# Nanobody mutations at the interface with a MaoC domain dehydratase

The target is a MaoC domain protein dehydratase from Acidobacteriaceae.

Target sequence: MNLYRWPDIHLGLAHSFEAVFTEQMTKNFAELSGDINPLHVDAEYAAAAGFASPVIFGLMSSALYSQLAGVYLPGKYALLQGIDLDFNAPCFVGEVLTVKGEVTFMTEAYHRFEAKASIRKKDGKLVSKATLRIGFHGE

Starting nanobody (numbered sequentially along the chain): QVQLQESGGGLVQAGGSLRLSCKASGIIFIITDMTWYRQAPGKERELVALIFSDGFINTVDSVKGRFTISRDNVQNTVYLEMNNLKPEDTAVYYCNAEIFGSWAEYWGQGTQVTVSS

This is the structural model for those sequences.
Amino acid sequence: MNLYRWPDIHLGLAHSFEAVFTEQMTKNFAELSGDINPLHVDAEYAAAAGFASPVIFGLMSSALYSQLAGVYLPGKYALLQGIDLDFNAPCFVGEVLTVKGEVTFMTEAYHRFEAKASIRKKDGKLVSKATLRIGFHGE
Amino acid sequence: QVQLQESGGGLVQAGGSLRLSCKASGIIFIITDMTWYRQAPGKERELVALIFSDGFINTVDSVKGRFTISRDNVQNTVYLEMNNLKPEDTAVYYCNAEIFGSWAEYWGQGTQVTVSS
């Protein structure tokens, strides 16, 4: 858990981490979200659509951006105020994903910054990219 | 203008070593992500190793333990140290730079690595 406060923030400040999703996490997300679309939960349906296995929910993999903001960049004192997402490629259970975020814009008057972030597979293929708008609670 | 200049390629016998260099100019190197790719004849370009601006390193399984990526933020240079080279490593090796602020990518011209048996 990082403890960055506004004075610690500068352009180019970055963090990265790895994650792997399991089948059980997919089942949990389907239950949590109510998204039962067969693309995500039915192997035969996914195969007919041209995928090797059920596709990880775009918003499930995007939950890693919440981890980026709330745990690492800036961490404990984060207030995630907005997020823009683009999905570039599917990902699947068991794949090692790398999340990277970097501070790319700052607004001193409001103690608010933007971080651009990506999720990539181990072979470098881009899964998604995001722009996070982040403030600090208690400010 | 962004420029990436690879060097250090050549012909080497199997089991040998090479060190590739990629010098970058026209970018803020310390916030740039650097990647080595390779492309063998008739094959798709593939990632070999990357090093993020925060120091995170990813090396693909096929070269793990044999290749090491590193960066020198003073010399604005990324390196690929290649040990225990195999004929399968024969390819053109390309340096890639990614700038997060604009999502821009830049490529070098490549350097040939040839591993003879």
């Amino acid at each position: 858990m990082n403890l960055y406060r506004w004075p610690d923030i500068h352009l180019g400040l970055a963090h990265s981490f790895e994650a792997v999703f399991t089948e059980q996490m997919t089942k949990n997300f389907a239950e949590l979200s109510g998204d039962i679309n067969p693309l995500h939960v039915d192997a035969e349906y996914a195969a007919a659509a041209g995928f090797a296995s059920p596709v990880i929910f775009g918003l499930m993999s995007s939950a890693l951006y919440s981890q980026l903001a709330g745990v690492y960049l800036p961490g404990k004192y984060a207030l995630l105020q907005g997020i823009d997402l683009d999905f570039n490629a599917p990902c699947f259970v068991g794949e090692v994903l790398t999340v990277k975020g970097e501070v790319t814009f700052m607004t001193e008057a409001y103690h608010r910054f933007e971080a651009k972030a990506s999720i990539r597979k181990k072979d470098g293929k881009l899964v998604s990219k995001a722009t996070l708008r982040i403030g600090f609670h208690g400010e | 203008q962004v420029q990436l200049q690879e060097s250090g390629g050549g012909l080497v016998q199997a089991g040998g070593s090479l060190r590739l260099s990629c010098k970058a100019s026209g970018i803020i190197f310390i916030i740039t992500d650097m990647t080595w790719y390779r492309q063998a004849p008739g094959k798709e370009r593939e990632l070999v190793a990357l090093i993020f601006s925060d120091g995170f390193i990813n090396t693909v399984d096929s070269v793990k333990g044999r290749f090491t990526i590193s960066r020198d933020n003073v010399q604005n240079t990324v390196y690929l140290e290649m040990n225990n080279l195999k004929p399968e490593d024969t390819a053109v090796y390309y340096c890639n730079a990614e700038i997060f602020g604009s999502w821009a990518e830049y490529w070098g011209q490549g350097t040939q690595v040839t591993v003879s048996s």

All structures and outcomes here are computed, with binding changes judged by a predicted score rather than lab measurements.

## Ring and carboxylate contacts in the CDRs

Phe100Ile, in the nanobody's CDR3, ranks worse than the starting design, which stays the parent (the best design so far). The phenyl ring lies against target strand residues Lys100, Glu102, Lys116, Ala117 and Ser118. Isoleucine keeps the middle three but loses Lys100 and Ser118, so a short, branched side chain probably covers this patch less well than a flat ring.

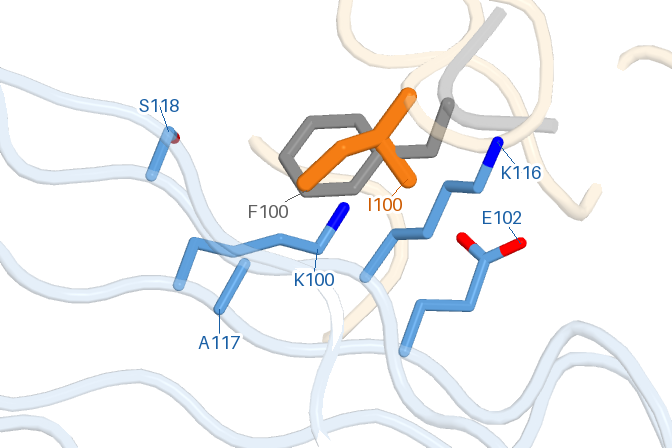
Phe100Ile beside target Lys100, Glu102, Lys116, Ala117 and Ser118, with the old side chain gray, the new one orange and target residues blue. The close-ups each come from a single predicted structure, whose polar contacts are dashed; the text counts only contacts that most of the models share.

Asp54Thr in CDR2 is far inferior by the score. The parent's aspartate rests against target Ala14 and His15 and hydrogen-bonds to both the backbone and side chain of Ser16. The variant has no reliable docked structure, so its contacts are unknown, but a lone hydroxyl is unlikely to reproduce the carboxylate's bonding.

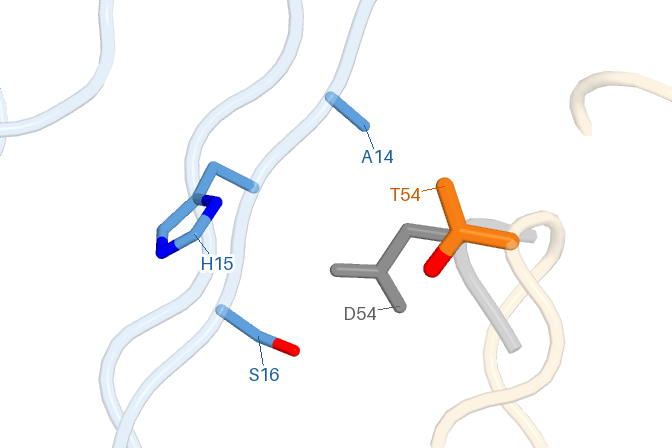
Asp54Thr, overlaid on the parent's pose, near target Ala14, His15 and Ser16.

With Asp33Gln in CDR1, the design ranks far worse. Asp33 forms a salt bridge with target Lys100, and the variant cannot be placed confidently on the target. Glutamine is both neutral and longer, so charge, fit or both could be responsible.

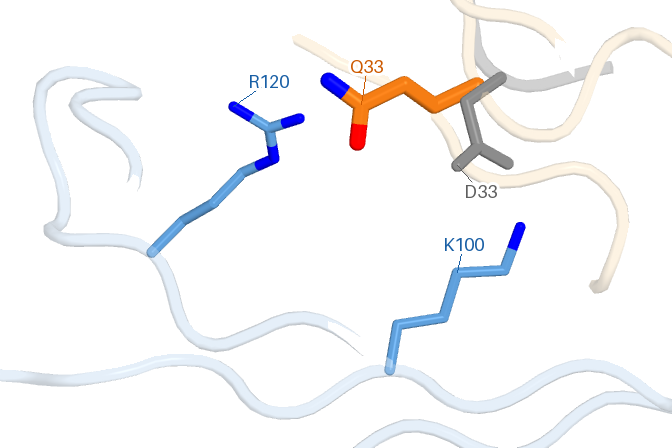
Asp33Gln, overlaid on the parent's pose, with target Lys100 and Arg120.

Phe100Tyr in CDR3 ranks better and becomes the parent. Tyrosine retains all the packing of phenylalanine, from target Lys100 through Ser118, and adds a hydrogen bond to Ser118. The likely benefit is that the ring still covers the patch while its hydroxyl finds a polar partner.

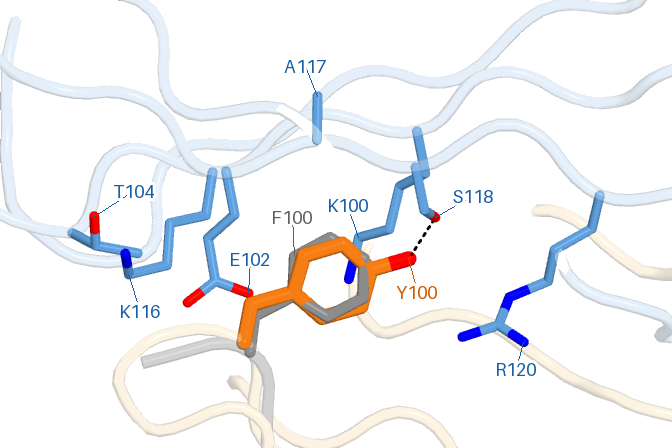
Phe100Tyr among target Lys100, Glu102, Thr104, Lys116, Ala117, Ser118 and Arg120.

Next door, Gly101Asp leaves the ranking about level and is not kept. Glycine only grazes target Thr104 and Lys116, whereas Asp101 hydrogen-bonds to Lys116 through its own backbone, without forming a salt bridge. Meanwhile, nanobody Ile31 loses its contact with target Gly12, so the gain and loss may cancel.

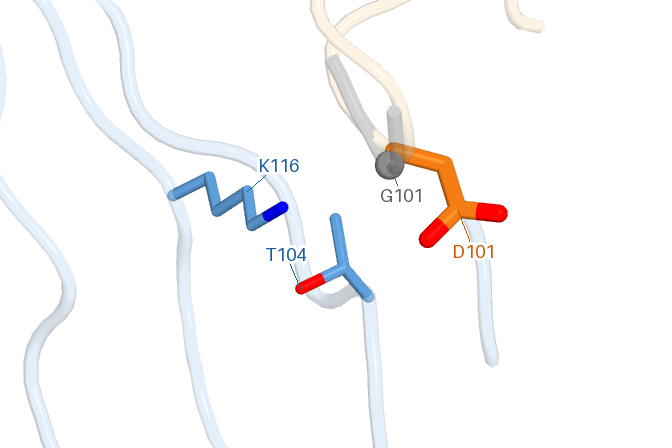
Gly101Asp next to target Thr104 and Lys116.

Together, Ile31Val and Asp33Glu in CDR1 and Phe56Met in CDR2 are far inferior by the score. In the parent, Ile31 touches target Gly12, Asp33 pairs with Lys100, and Phe56 lies on Ser16, Glu18 and Thr98. The variant yields no trustworthy pose. Each mutation looks conservative, yet they shorten one side chain, lengthen another and remove a ring, and their effects cannot be separated.

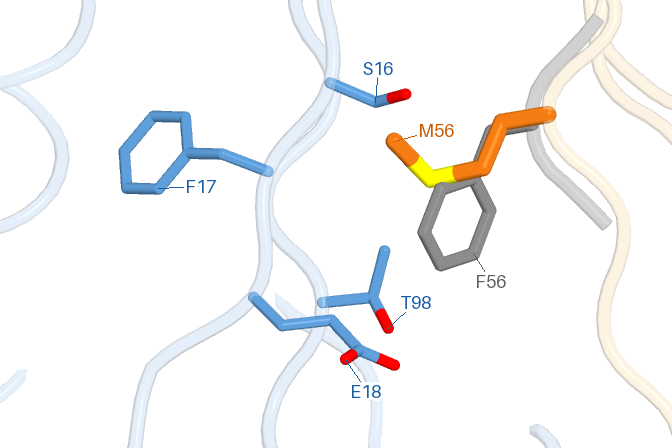
Phe56Met from the triple variant, overlaid on the parent's pose, with target Ser16, Phe17, Glu18 and Thr98.

## The aromatic positions of CDR3 and CDR2

Trp103Phe in CDR3 ranks far worse than the parent. Tryptophan spans target Lys116, Ser118 and Lys129, while phenylalanine reaches only the lysines. A new salt bridge between nanobody Asp61 and target Lys122 does not rescue the variant. The broad indole probably covers the lysines' hydrocarbon stems better, although the contact changes seem small for such a drop.

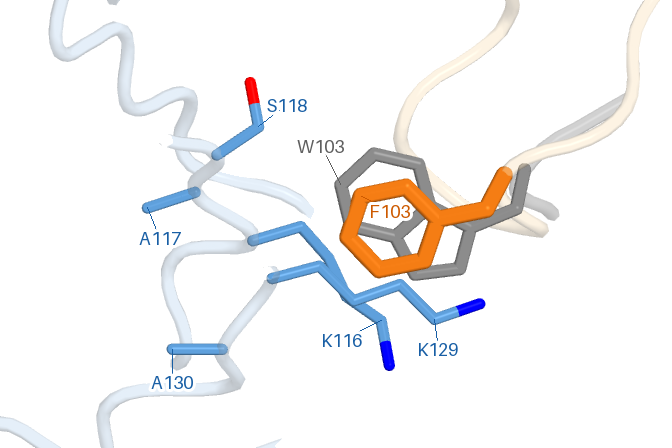
Trp103Phe against target Lys116, Ala117, Ser118, Lys129 and Ala130.

The ranking falls far below the parent's with Tyr100Glu. The mutation removes the CDR3 ring that covers the target's strands and bonds to Ser118, and no dependable complex emerges. Target Lys100 and Lys116 might seem to invite an acid, but Glu102 shares the patch and could repel it.

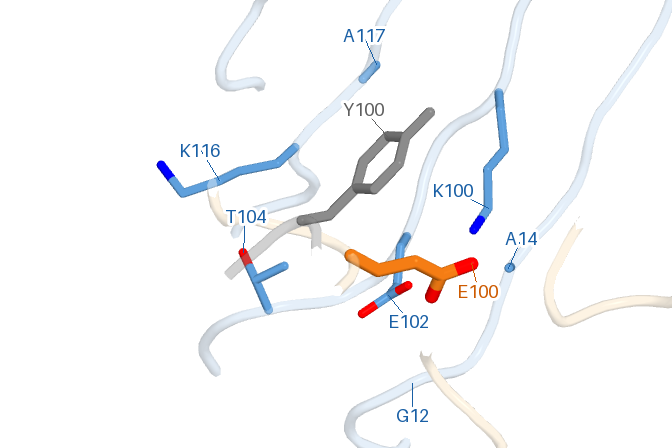
Tyr100Glu, overlaid on the parent's pose, with target Gly12, Ala14, Lys100, Glu102, Thr104, Lys116 and Ala117.

Phe56Asp in CDR2 is far inferior by the score. The parent's ring lies across target Ser16, Glu18 and Thr98, and the variant's placement is uncertain. Aspartate offers little packing surface and would bring a negative charge toward Glu18, either of which could explain the result.

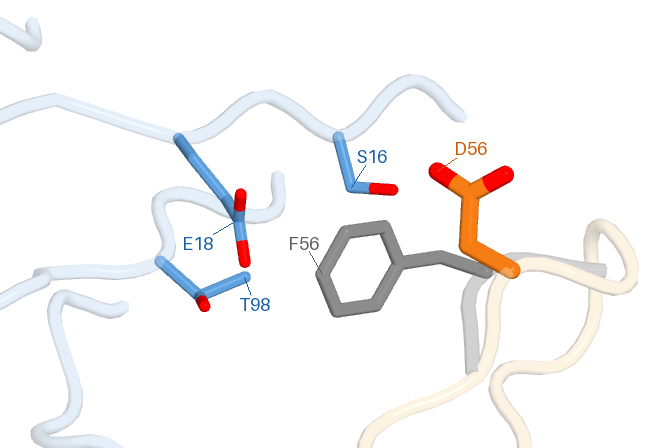
Phe56Asp, overlaid on the parent's pose, near target Ser16, Glu18 and Thr98.

Back in CDR3, Tyr100Asp also ranks far worse. As with glutamate, the model finds no convincing pose in place of the one where tyrosine packs and bonds to target Ser118. Tyrosine ranks above phenylalanine, isoleucine below it, and both acids fare very poorly, which suggests that this site favors an aromatic ring.

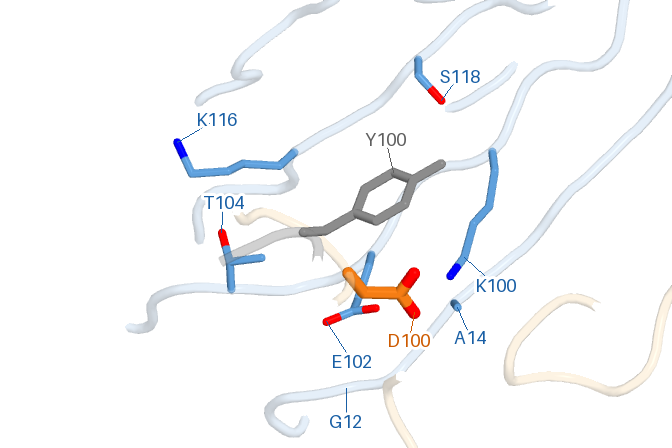
Tyr100Asp, overlaid on the parent's pose, with target Gly12, Ala14, Lys100, Glu102, Thr104, Lys116 and Ser118.

## Around target Arg120 and Lys100

Glu98Phe in CDR3 is superior by the score and is carried forward as the parent. Glutamate forms a salt bridge with target Arg120, while phenylalanine merely brushes that residue, so the contacts do not explain the gain. The charge pair may repay little of the cost of shedding water, or the ring may help support the loop.

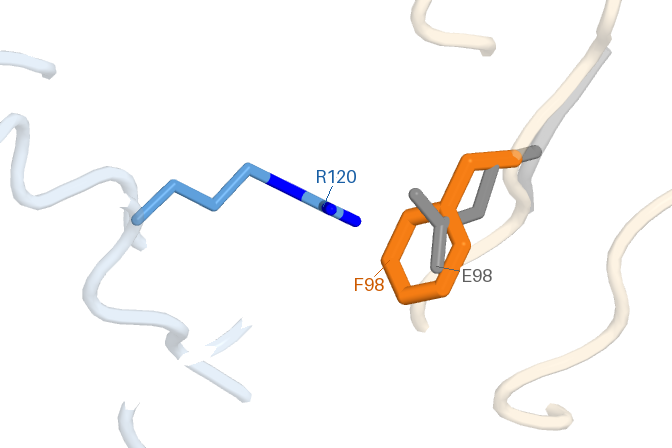
Glu98Phe beside target Arg120.

A variant combining Thr32Pro in CDR1, Phe52Tyr in CDR2 and Gly101Asp in CDR3 ranks better, and all three pass into the new parent. Position 32 has no consistent target contact before or after. Tyr52 packs against target Thr98 and Lys100 as phenylalanine does, and Asp101 again makes its backbone hydrogen bond to Lys116.

Elsewhere, nanobody Ser53 gains a hydrogen bond to target Glu102, Asp33 comes close to that same acid, and Ile31 loses target Gly12. Gly101Asp alone makes little difference in an earlier parent, but that does not show which mutation, or which combination, helps here.

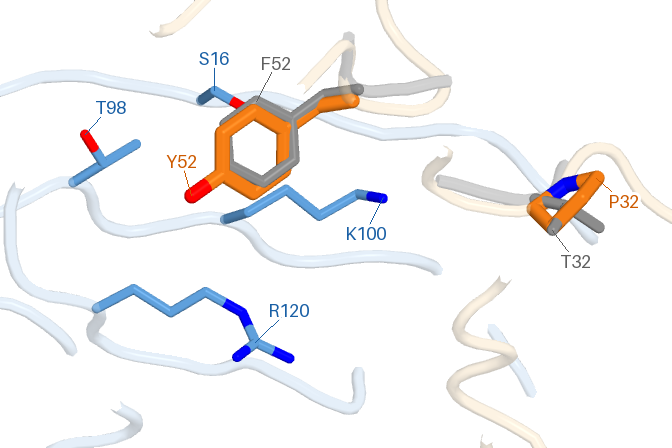
Phe52Tyr and Thr32Pro, with target Ser16, Thr98, Lys100 and Arg120.

## CDR2 along the target's strands

Tyr52Lys ranks far worse. The tyrosine sits on target Thr98 and Lys100, and the variant gives no credible docked arrangement. Lysine would trade a flat packing surface for a flexible positive charge near target Lys100 and Arg120, plausibly adding repulsion to the loss of packing.

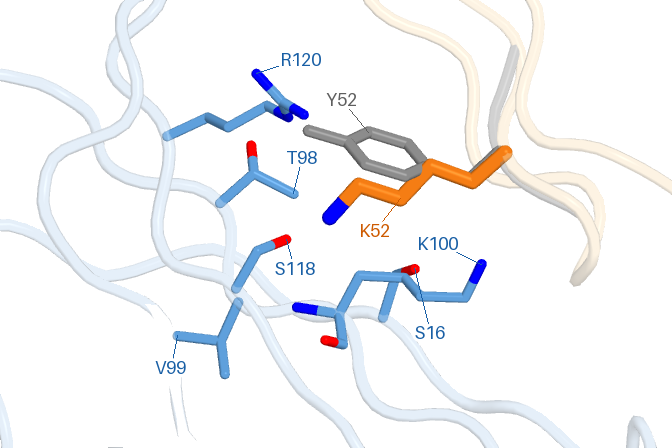
Tyr52Lys, overlaid on the parent's pose, with target Ser16, Thr98, Val99, Lys100, Ser118 and Arg120.

By the score, Asn58Arg is far inferior to the parent. Asparagine hydrogen-bonds to the backbone of Lys122 in a target loop. Arginine loses that bond but packs against Lys122, forms a salt bridge with Glu18 and hydrogen-bonds to Thr98, while nanobody Lys64 no longer sits near Lys122's like charge. These changes look mostly favorable and do not explain the drop, though the backbone bond may matter more than its replacements.

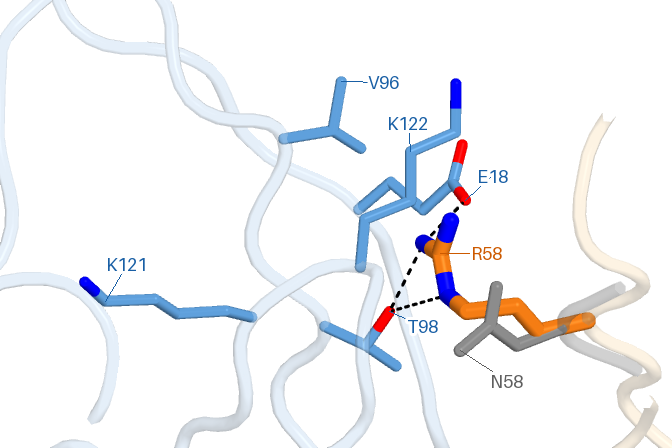
Asn58Arg among target Glu18, Val96, Thr98, Lys121 and Lys122.

Asp54Gly ranks worse, so the parent is unchanged. Glycine makes only glancing contact with target Ala14, giving up the packing on His15 and Ser16 and the hydrogen bonds to Ser16. The penalty is milder than threonine's in an earlier parent, perhaps because glycine loses the carboxylate without forcing a branched side chain into the loop.

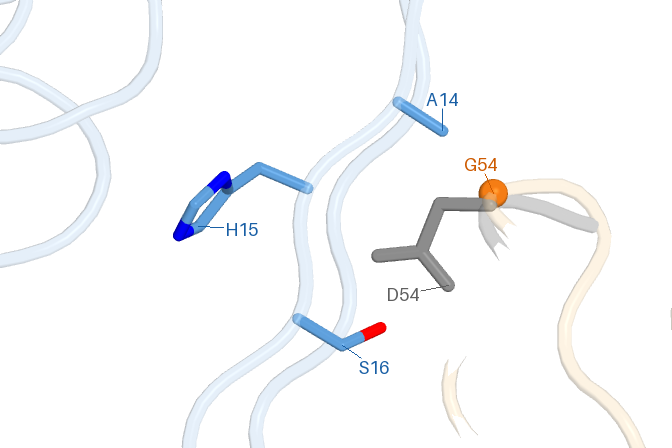
Asp54Gly near target Ala14, His15 and Ser16.

## The resulting interface

The best design carries Thr32Pro, Phe52Tyr, Glu98Phe, Phe100Tyr and Gly101Asp. It ranks far better than the start and its interface is confidently predicted, though real binding is untested.

Final nanobody: QVQLQESGGGLVQAGGSLRLSCKASGIIFIIPDMTWYRQAPGKERELVALIYSDGFINTVDSVKGRFTISRDNVQNTVYLEMNNLKPEDTAVYYCNAFIYDSWAEYWGQGTQVTVSS

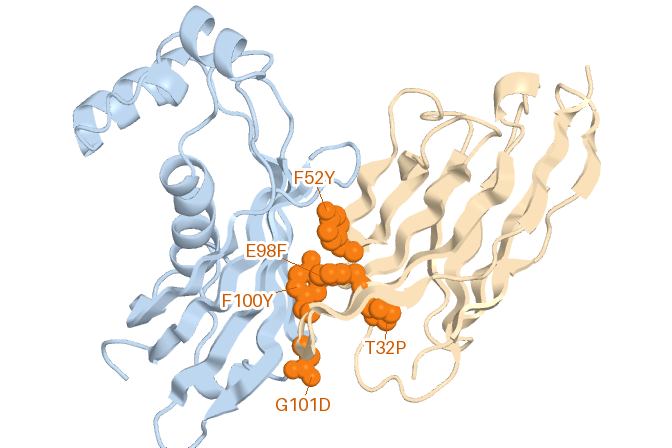
The whole final complex, with the target pale blue, the nanobody pale orange and side chains that differ from the start as orange spheres.

The predictions favor aromatic side chains laid across this target's lysine-rich strands. On the nanobody, that means tyrosine at 100, bonding to target Ser118, and tryptophan at 103, over target Lys116 and Lys129. In CDR2, it means tyrosine or phenylalanine at 52, on target Thr98 and Lys100, and phenylalanine at 56, on target Ser16, Glu18 and Thr98.

They also favor short polar side chains with specific partners: nanobody Asp33 with target Lys100, Asp54 with Ser16, and Asn58 with the Lys122 backbone. Nanobody position 98 does better with phenylalanine than with glutamate, so a salt bridge to target Arg120 appears dispensable.

What the predictions disfavor is shrinking the side chains at nanobody positions 100 and 103, putting charges in place of the rings at 52, 56 or 100, and replacing the short polar anchors, even when the substitute offers new contacts.